# Side-chain replacements in a minibinder against a Nostocales SDR oxidoreductase

The binder covers a surface formed by the target's first two strands, the helix between them and the neighbouring loops. This surface combines exposed backbone, hydrophobic side chains and several basic residues. The target is a sequence from an SDR family NAD(P)-dependent oxidoreductase of Nostocales, and the binder has 91 residues. All structures are computed, and every statement about binding rests on a prediction, not a measurement.

Target: MNHTLKNKRALITGGSRGIGAAIVKRLASVGADIALTYTSSPNQANEVVQAAEALGVQALAIQTGHKSFY

Starting binder: SEEELIRAFREAGEFFNKTPYDDVPLVRRDPLSEETTKRILKRMRKEFTGAKNVFVIGYGVPEEEDAAASEETRQLIADAVLKAFEELIAQ

Here is the predicted structure of the unmutated complex.
Amino acid sequence: MNHTLKNKRALITGGSRGIGAAIVKRLASVGADIALTYTSSPNQANEVVQAAEALGVQALAIQTGHKSFY
Amino acid sequence: SEEELIRAFREAGEFFNKTPYDDVPLVRRDPLSEETTKRILKRMRKEFTGAKNVFVIGYGVPEEEDAAASEETRQLIADAVLKAFEELIAQ
């Protein structure tokens, strides 16, 4: 629809699966460039990055060493 | 863990070729409490003055709780995050 987040950038912790991945894809669908973090699932993180890129935005997956945010 | 968040924020900024350090974004309140989200956002605003175009959203739920969420619930949460983000940008 509209790209209301065009030229905005979001960092989503835990964005490689579940709720975080849904947030990544939703924000990408309205134009936001995405950085996401993951701890142990690089293939899942890459799938989310590819989904965001297919929506026309830039995306980056960043491995954090642990689930240390919580 | 704040150090890991700050490093991820810096790495994202370098990847997108700038200005993640100029604006400090909001932090999504679910799964974080609203109080925790405000505390993190206040800290990030101090350390990354002017970073208005980058947002930090934390979702560190245990895998069991995340897996228990239905796809409908995940989409409702994603929509709520988008709406909150759009409202903050519009102000």

In the starting model, the binder's second strand pairs with the target backbone at R9, L11 and T13. Binder helix 1 lies against target L11, L60 and I62, and helix 4 against target I19, A22, I23, R26, L27 and V30. Replacements are always in the binder, and each mutant is built on and compared with the running best, initially the starting design.

## F55Y+A78L

In the F55Y+A78L mutant, the predicted interaction with the target is greatly weakened. Binder F55 forms backbone hydrogen bonds with target R9 and L11, while A78 in helix 4 fits against target A22, I23 and R26. The mutant has no reliable pose. Leucine may be too large for the space between the helices, but the added tyrosine hydroxyl could also be responsible.

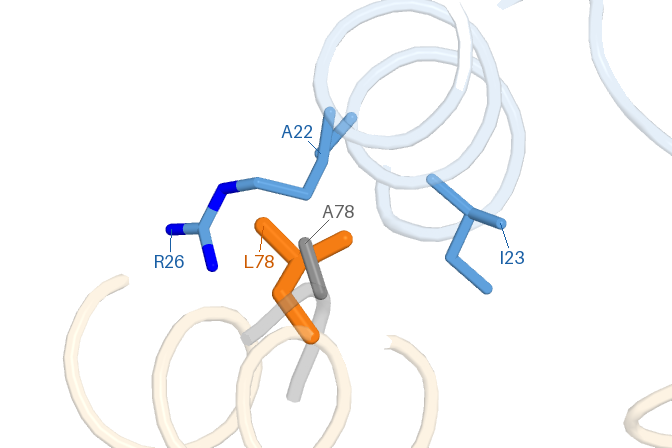
A78L beside target A22, I23 and R26, with the old side chain in gray, the new one in orange and target residues in blue. These views use one predicted model apiece and draw its polar contacts as dashes; the text counts only contacts that most of the models share.

## Y59F+A78L

The Y59F+A78L mutant is expected to bind much more weakly than the running best. Binder Y59, in a loop, hydrogen-bonds to target T13 through a backbone contact and rests on target I23. Phenylalanine keeps the ring and drops the hydroxyl, but again no dependable complex emerges. A78L is common to both setbacks and is the likelier cause, although it is not tested alone.

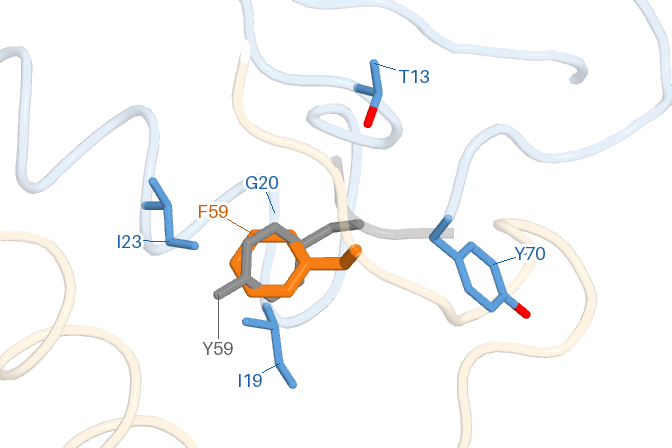
Y59F with target T13, I19, G20, I23 and Y70.

## R7E+P62S

The predicted affinity of R7E+P62S, set against the running best, comes out even. Neither binder position 7, in helix 1, nor loop position 62 touches the target consistently before or after, which may explain why a charge reversal is tolerated. Elsewhere, binder N53 gains contact with target K8, and binder Y59 leaves target I23.

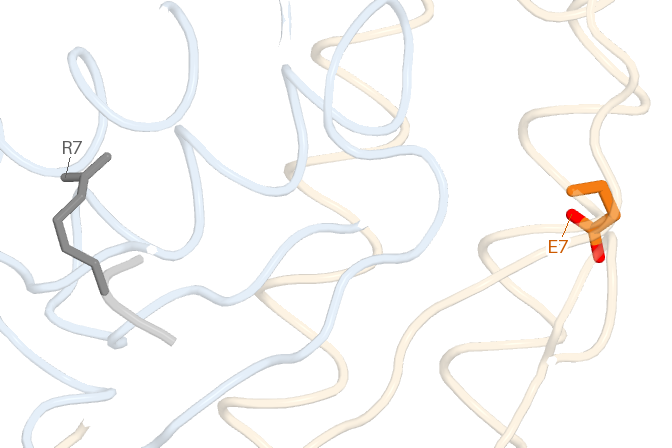
R7E, with the old binder laid onto the new pose and no target residue close enough to draw.

## T19E+G58T

The prediction marks T19E+G58T as probably a neutral change. Binder T19, in a loop, grazes target R9, but glutamate makes no lasting contact despite its opposite charge. In the second strand, T58 sits against target T13, which glycine only brushes. Binder N53 also reaches target K8, yet these additions bring no computed benefit.

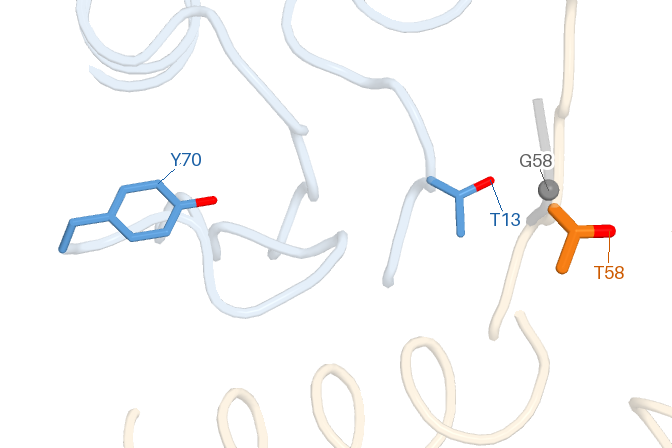
G58T with target T13 and Y70.

## R7K+G58P

Swapped into the running best, R7K+G58P leaves predicted binding essentially unaltered. Binder K7 keeps the positive charge and, like arginine, has no regular partner on the target. P58 only skims target T13, as glycine does. Proline often disrupts strands, so its acceptance suggests that this position contributes little to the pairing.

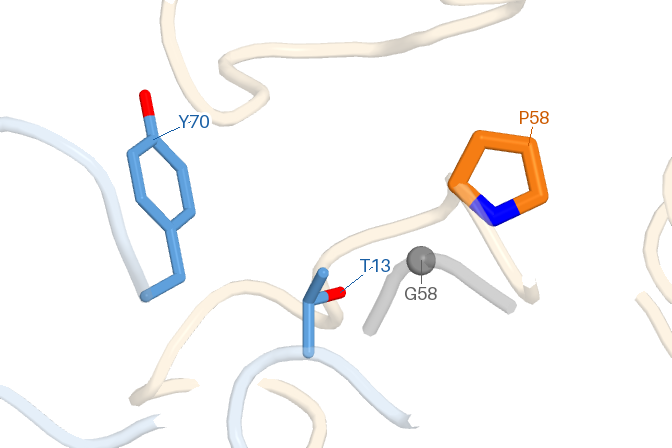
G58P with target T13 and Y70.

## F9I+E11D

In the F9I+E11D mutant, the modelled interaction is preserved. Both replacements lie in helix 1. Binder I9 takes over the phenylalanine's contact with target L11, suggesting that an aliphatic side chain can serve here. Binder E11 lies against target I62, whereas the shorter aspartate only grazes target L60 and I62.

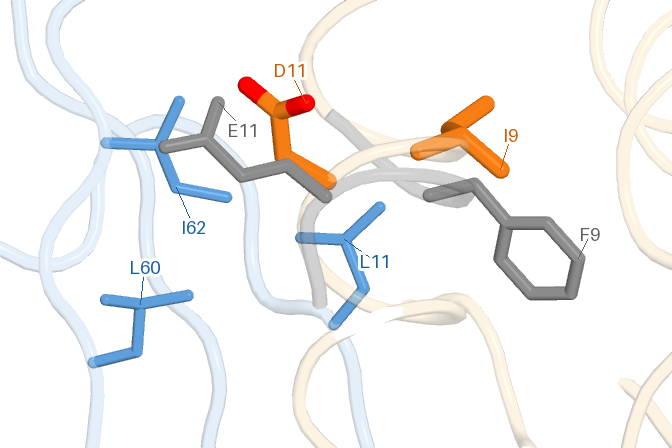
E11D and F9I with target L11, L60 and I62.

## V56S+E63H

The V56S+E63H mutant is predicted to show weaker binding than the running best. Binder V56, in the second strand, lightly touches target L11, and E63 in helix 3 lies against target R17. No trustworthy pose is obtained for the mutant. Serine favors strands less than valine, and histidine removes a negative charge beside an arginine, so either could contribute.

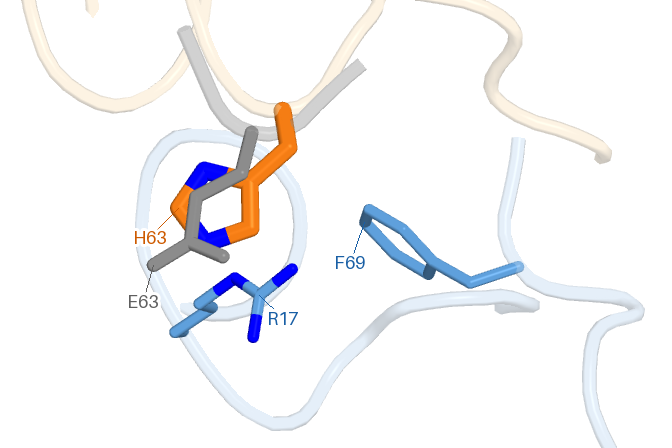
E63H with target R17 and F69.

## L32K+I57V

The computed affinity of L32K+I57V comes out level with the running best. Binder loop position 32 stays clear of the target with either residue. Binder I57 forms backbone hydrogen bonds with target L11 and T13 and contacts I12, whereas valine retains only a slight touch on target L11. The contacts do not explain why this loss is tolerated.

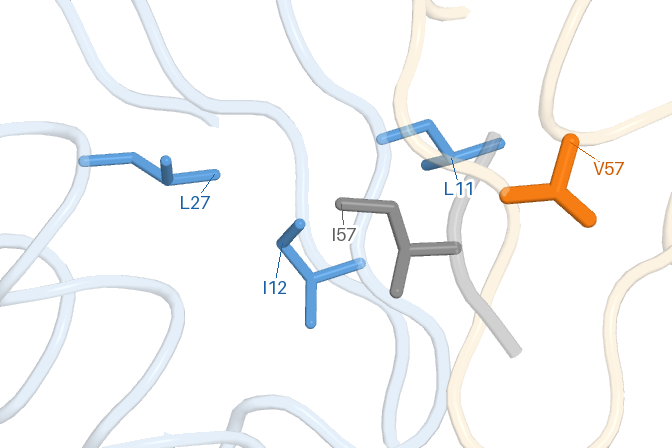
I57V with target L11, I12 and L27.

## A78S+E86S

The model marks A78S+E86S as probably a much worse binder. Both positions are in helix 4, and the mutant cannot be placed with confidence. Serine at 78 would bring a hydroxyl toward the nonpolar A22 and I23 of the target, while serine at 86 may be too short to keep the glutamate's hydrogen bond to target T4. Their effects cannot be separated.

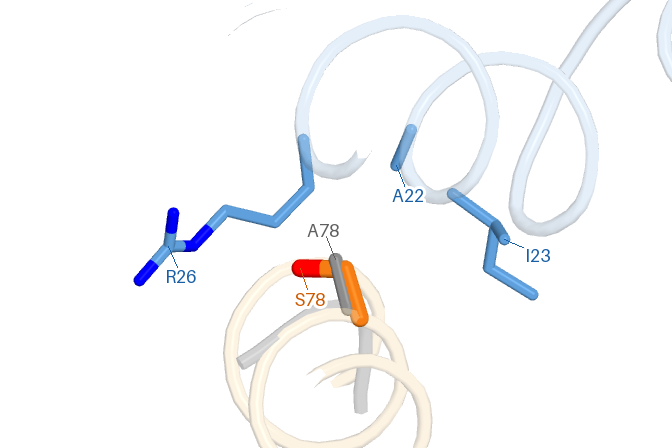
A78S with target A22, I23 and R26.

## A8V+T19K

Introducing A8V+T19K does not appreciably alter predicted binding. In helix 1, binder V8 extends the alanine's contact with target I62 to L11 and T37. Binder K19 lies against target R9, bringing like charges together. Binder S1, F15 and F16 also gain contacts, with target S68, Q58 and A35 respectively. Better packing and charge repulsion may cancel, or both may matter little.

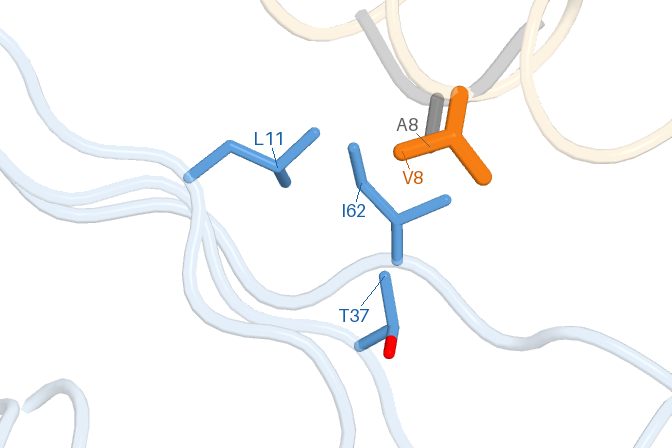
A8V with target L11, T37 and I62.

## S1T+A69W

In the S1T+A69W mutant, the computed interaction is severely weakened. Binder S1 only brushes target F69, while binder A69, in a loop, sits against target I19. The mutant yields no credible pose. Crowding by tryptophan seems a likelier cause than an extra methyl group at the chain's end, but neither replacement is isolated.

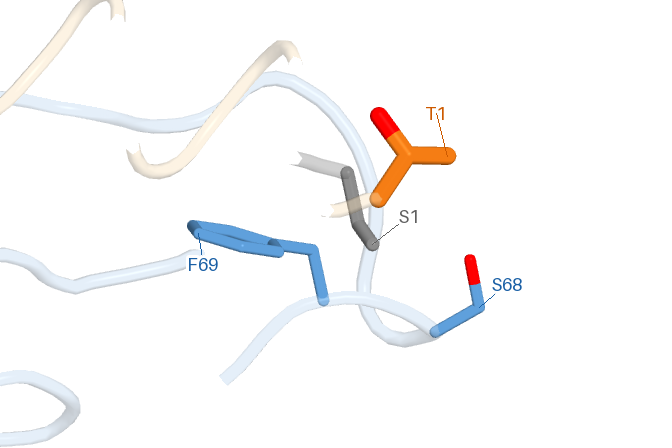
S1T with target S68 and F69.

## Y21F+R28T

The Y21F+R28T mutant is expected to bind much more strongly than the running best. Neither original residue has a stable target contact. Now binder F21, in a loop, lies on target R9, and T28 in the first strand lightly touches target T13.

The pose also shifts. Binder D23 forms a salt bridge with target K8, binder P25 meets target A10, and binder E4 meets target T64. Binder D66 loses its salt bridge with target R17, and binder A69 leaves target I19. The gain plausibly reflects the first strand's new engagement, perhaps eased by removing an arginine that would face a basic target. Both replacements are carried forward in the new running best.

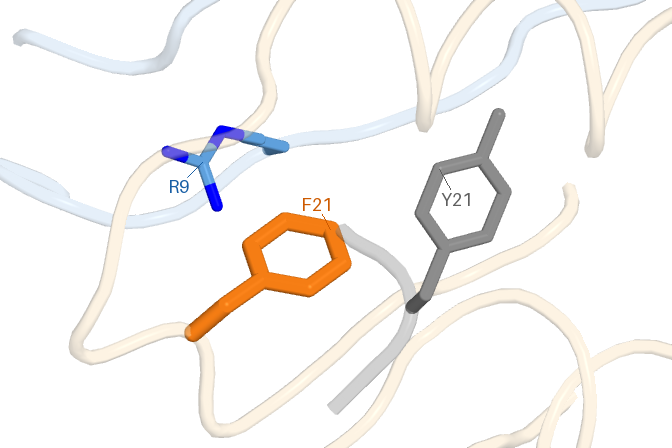
Y21F with target R9, the old binder laid onto the new pose.

## K18T+V24Y

The predicted affinity of K18T+V24Y comes out even with the running best. Binder T18, in a loop, brushes target R9, which lysine does not steadily reach. In the first strand, Y24 rests on that arginine more fully than valine does. However, binder F21 loses its contact with target R9, and binder V27 its hydrogen bond to target T13, suggesting an exchange of contacts with no net gain.

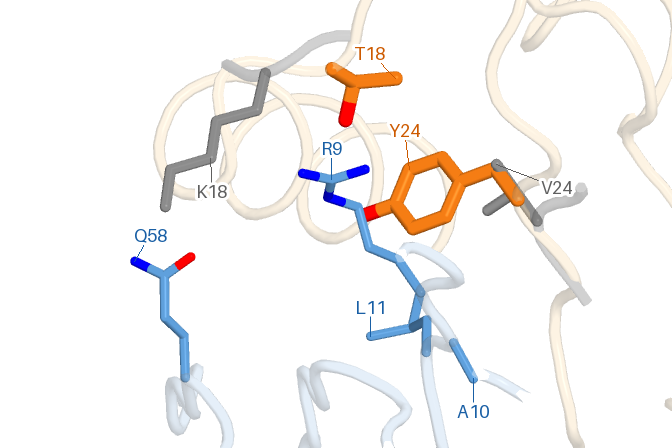
V24Y and K18T with target R9, A10, L11 and Q58.

## E11R+E14R

The prediction marks E11R+E14R as probably a much better binder. In helix 1, binder R11 spans target L60 and I62, where glutamate contacts only I62. Position 14 has no consistent partner with either residue. Binder L5 gains contact with target F69, and binder V24 with target A10. These modest additions do not fully explain so large a gain, and the altered charge of the helix may contribute. This pair is carried forward in the new running best.

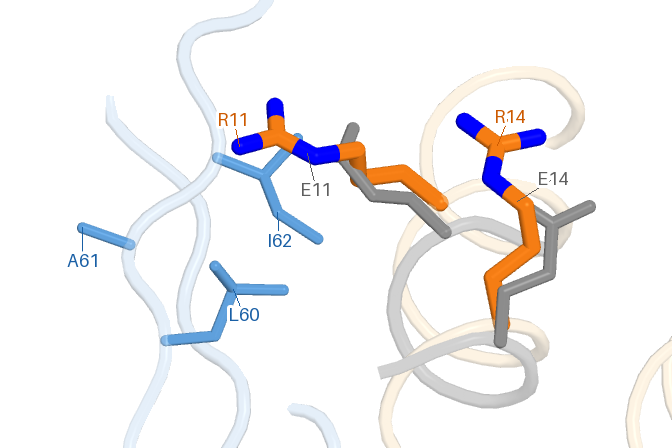
E11R and E14R with target L60, A61 and I62.

## V24I+P25V

Swapped into the running best, V24I+P25V boosts predicted binding. In the first strand, binder I24 keeps contact with target R9 but gives up A10. Binder V25 retains the proline's contact with target A10 and backbone hydrogen bond with L11, and adds a backbone hydrogen bond with target R9. Valine has the amide hydrogen that proline lacks, which probably extends the strand pairing.

Binder D22 also gains a hydrogen bond to target N7 and binder D66 meets target G18, while binder A8 leaves target I62. Both replacements are kept in the new running best.

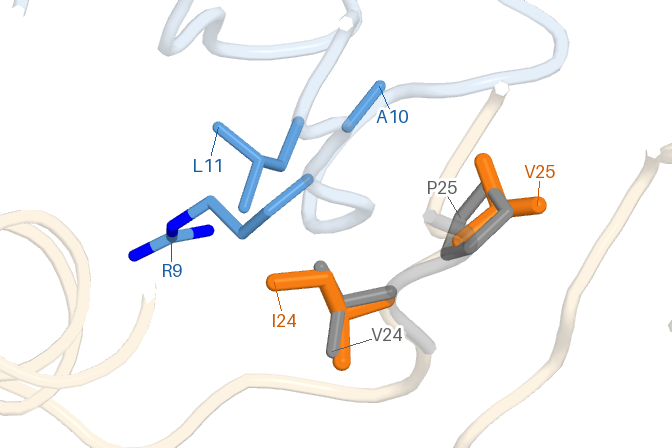
P25V and V24I with target R9, A10 and L11.

## R11V+F15M

In the R11V+F15M mutant, the predicted interaction is preserved. Binder V11 keeps target I62 but loses L60, and binder A8 regains target I62. Binder M15 covers target Q58, A59 and L60, as phenylalanine does. This patch appears to accept varied hydrophobic side chains, and neither arginine at 11 nor its reach to L60 seems essential.

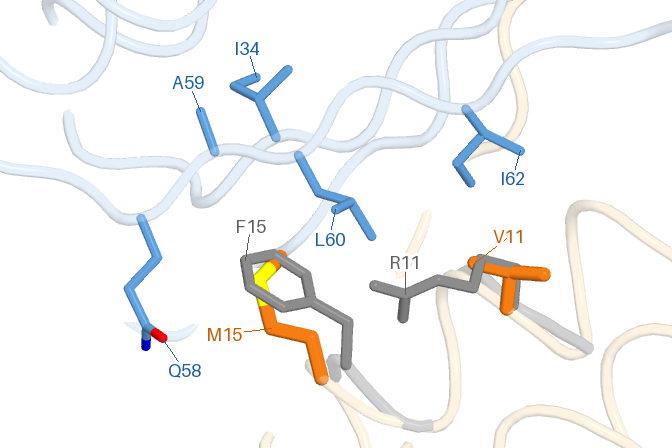
F15M and R11V with target I34, Q58, A59, L60 and I62.

## F21E+D66Y

The F21E+D66Y mutant is expected to bind more weakly than the running best. Binder F21 lies on target N7 and R9, whereas glutamate holds neither, and neighbouring D22 loses its hydrogen bonds with target N7. In helix 3, Y66 keeps contact with target I19, loses G18, and hydrogen-bonds to the backbone of target G14 instead of I19. Loosening around position 21 plausibly outweighs the scattered gains, such as binder A69 meeting target I19, although D66Y may share the cost.

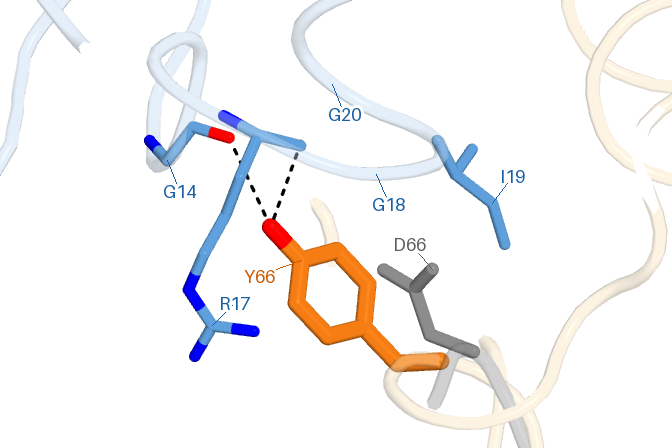
D66Y with target G14, R17, G18, I19 and G20.

## A12G+I24L

The modelled affinity of A12G+I24L comes out on par with the running best. In helix 1, binder A12 grazes target L11, A35 and I62, and glycine only the last of these. Binder L24 keeps target R9 and adds A10, while binder T36 leaves target Y70. Position 24 appears to accommodate several hydrophobic shapes.

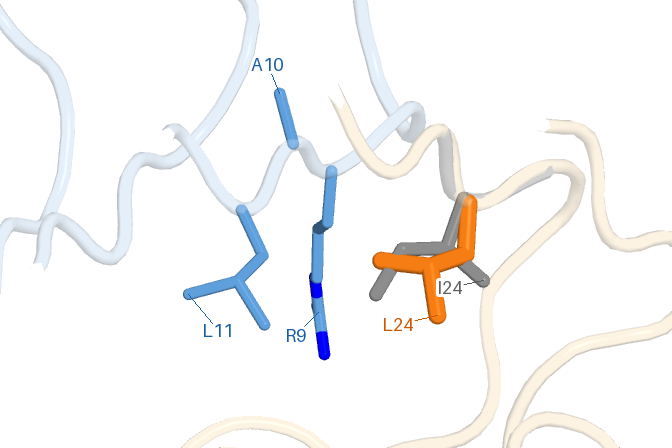
I24L with target R9, A10 and L11.

## E2Q+I77A

The model marks E2Q+I77A as probably a neutral change. Binder Q2, in helix 1, lacks the glutamate's hydrogen bond to target Y70. In helix 4, A77 still contacts target I19 despite its smaller size. Binder A12 gains contact with target L11 and binder T28 a hydrogen bond to target T13, which may compensate.

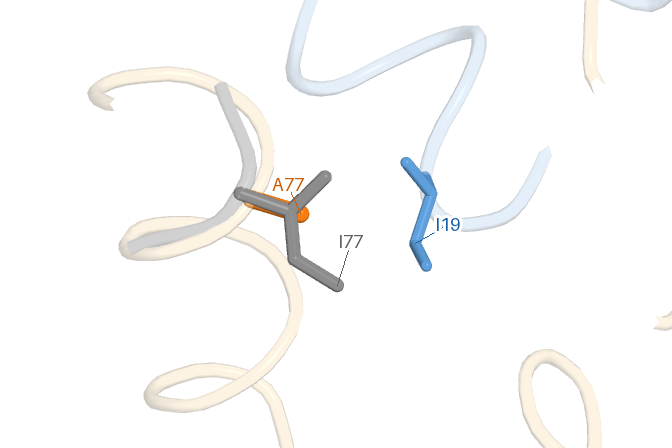
I77A with target I19.

## The final design

The best design overall carries Y21F+R28T, E11R+E14R and V24I+P25V. It is predicted to bind far better than the start, with a confidently modelled interface in which the binder's first strand has taken over the backbone pairing from the second.

Final binder: SEEELIRAFRRAGRFFNKTPFDDIVLVTRDPLSEETTKRILKRMRKEFTGAKNVFVIGYGVPEEEDAAASEETRQLIADAVLKAFEELIAQ

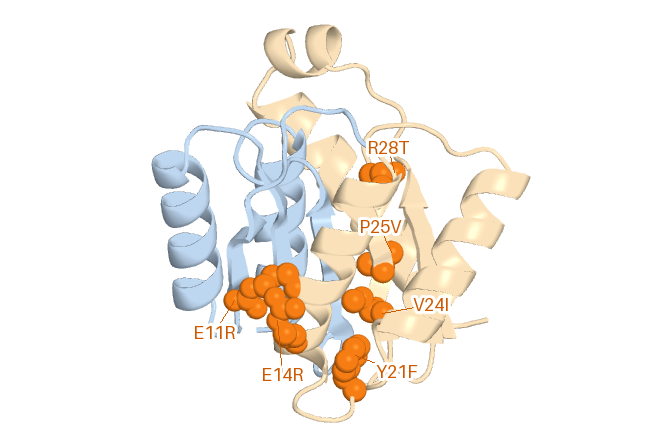
The final complex, with the target in pale blue, the binder in pale orange and side chains that differ from the start as orange spheres.

## What the target wants from a binder

The predictions favor a strand that pairs with the target backbone at R9, L11 and T13. Binder D23, V25 and V27 supply this pairing, with a strand-forming residue apparently preferable to proline at 25. Beside it, they favor phenylalanine at binder position 21 and a hydrophobic residue at 24 over target R9, with D22 and D23 balancing target K8.

On one flank, binder positions 9, 11, 15 and 16 cover target L11, I34, A35, L60 and I62, where nonpolar surface seems to matter more than exact shape. On the other, binder A78, V81 and L82 meet the hydrophobic face of the target helix, and E63 and D79 form salt bridges with target R17 and R26. Binder D66 and E86 add hydrogen bonds to target I19 and T4.

The predictions argue against replacing the alanine at binder position 78, adding bulk at 69, placing glutamate at 21 or keeping glutamate at both 11 and 14. They also counsel caution in removing the acidic side chains at 63, 66 and 86. Each of these preferences comes from paired replacements, so its assignment to a single position remains an inference.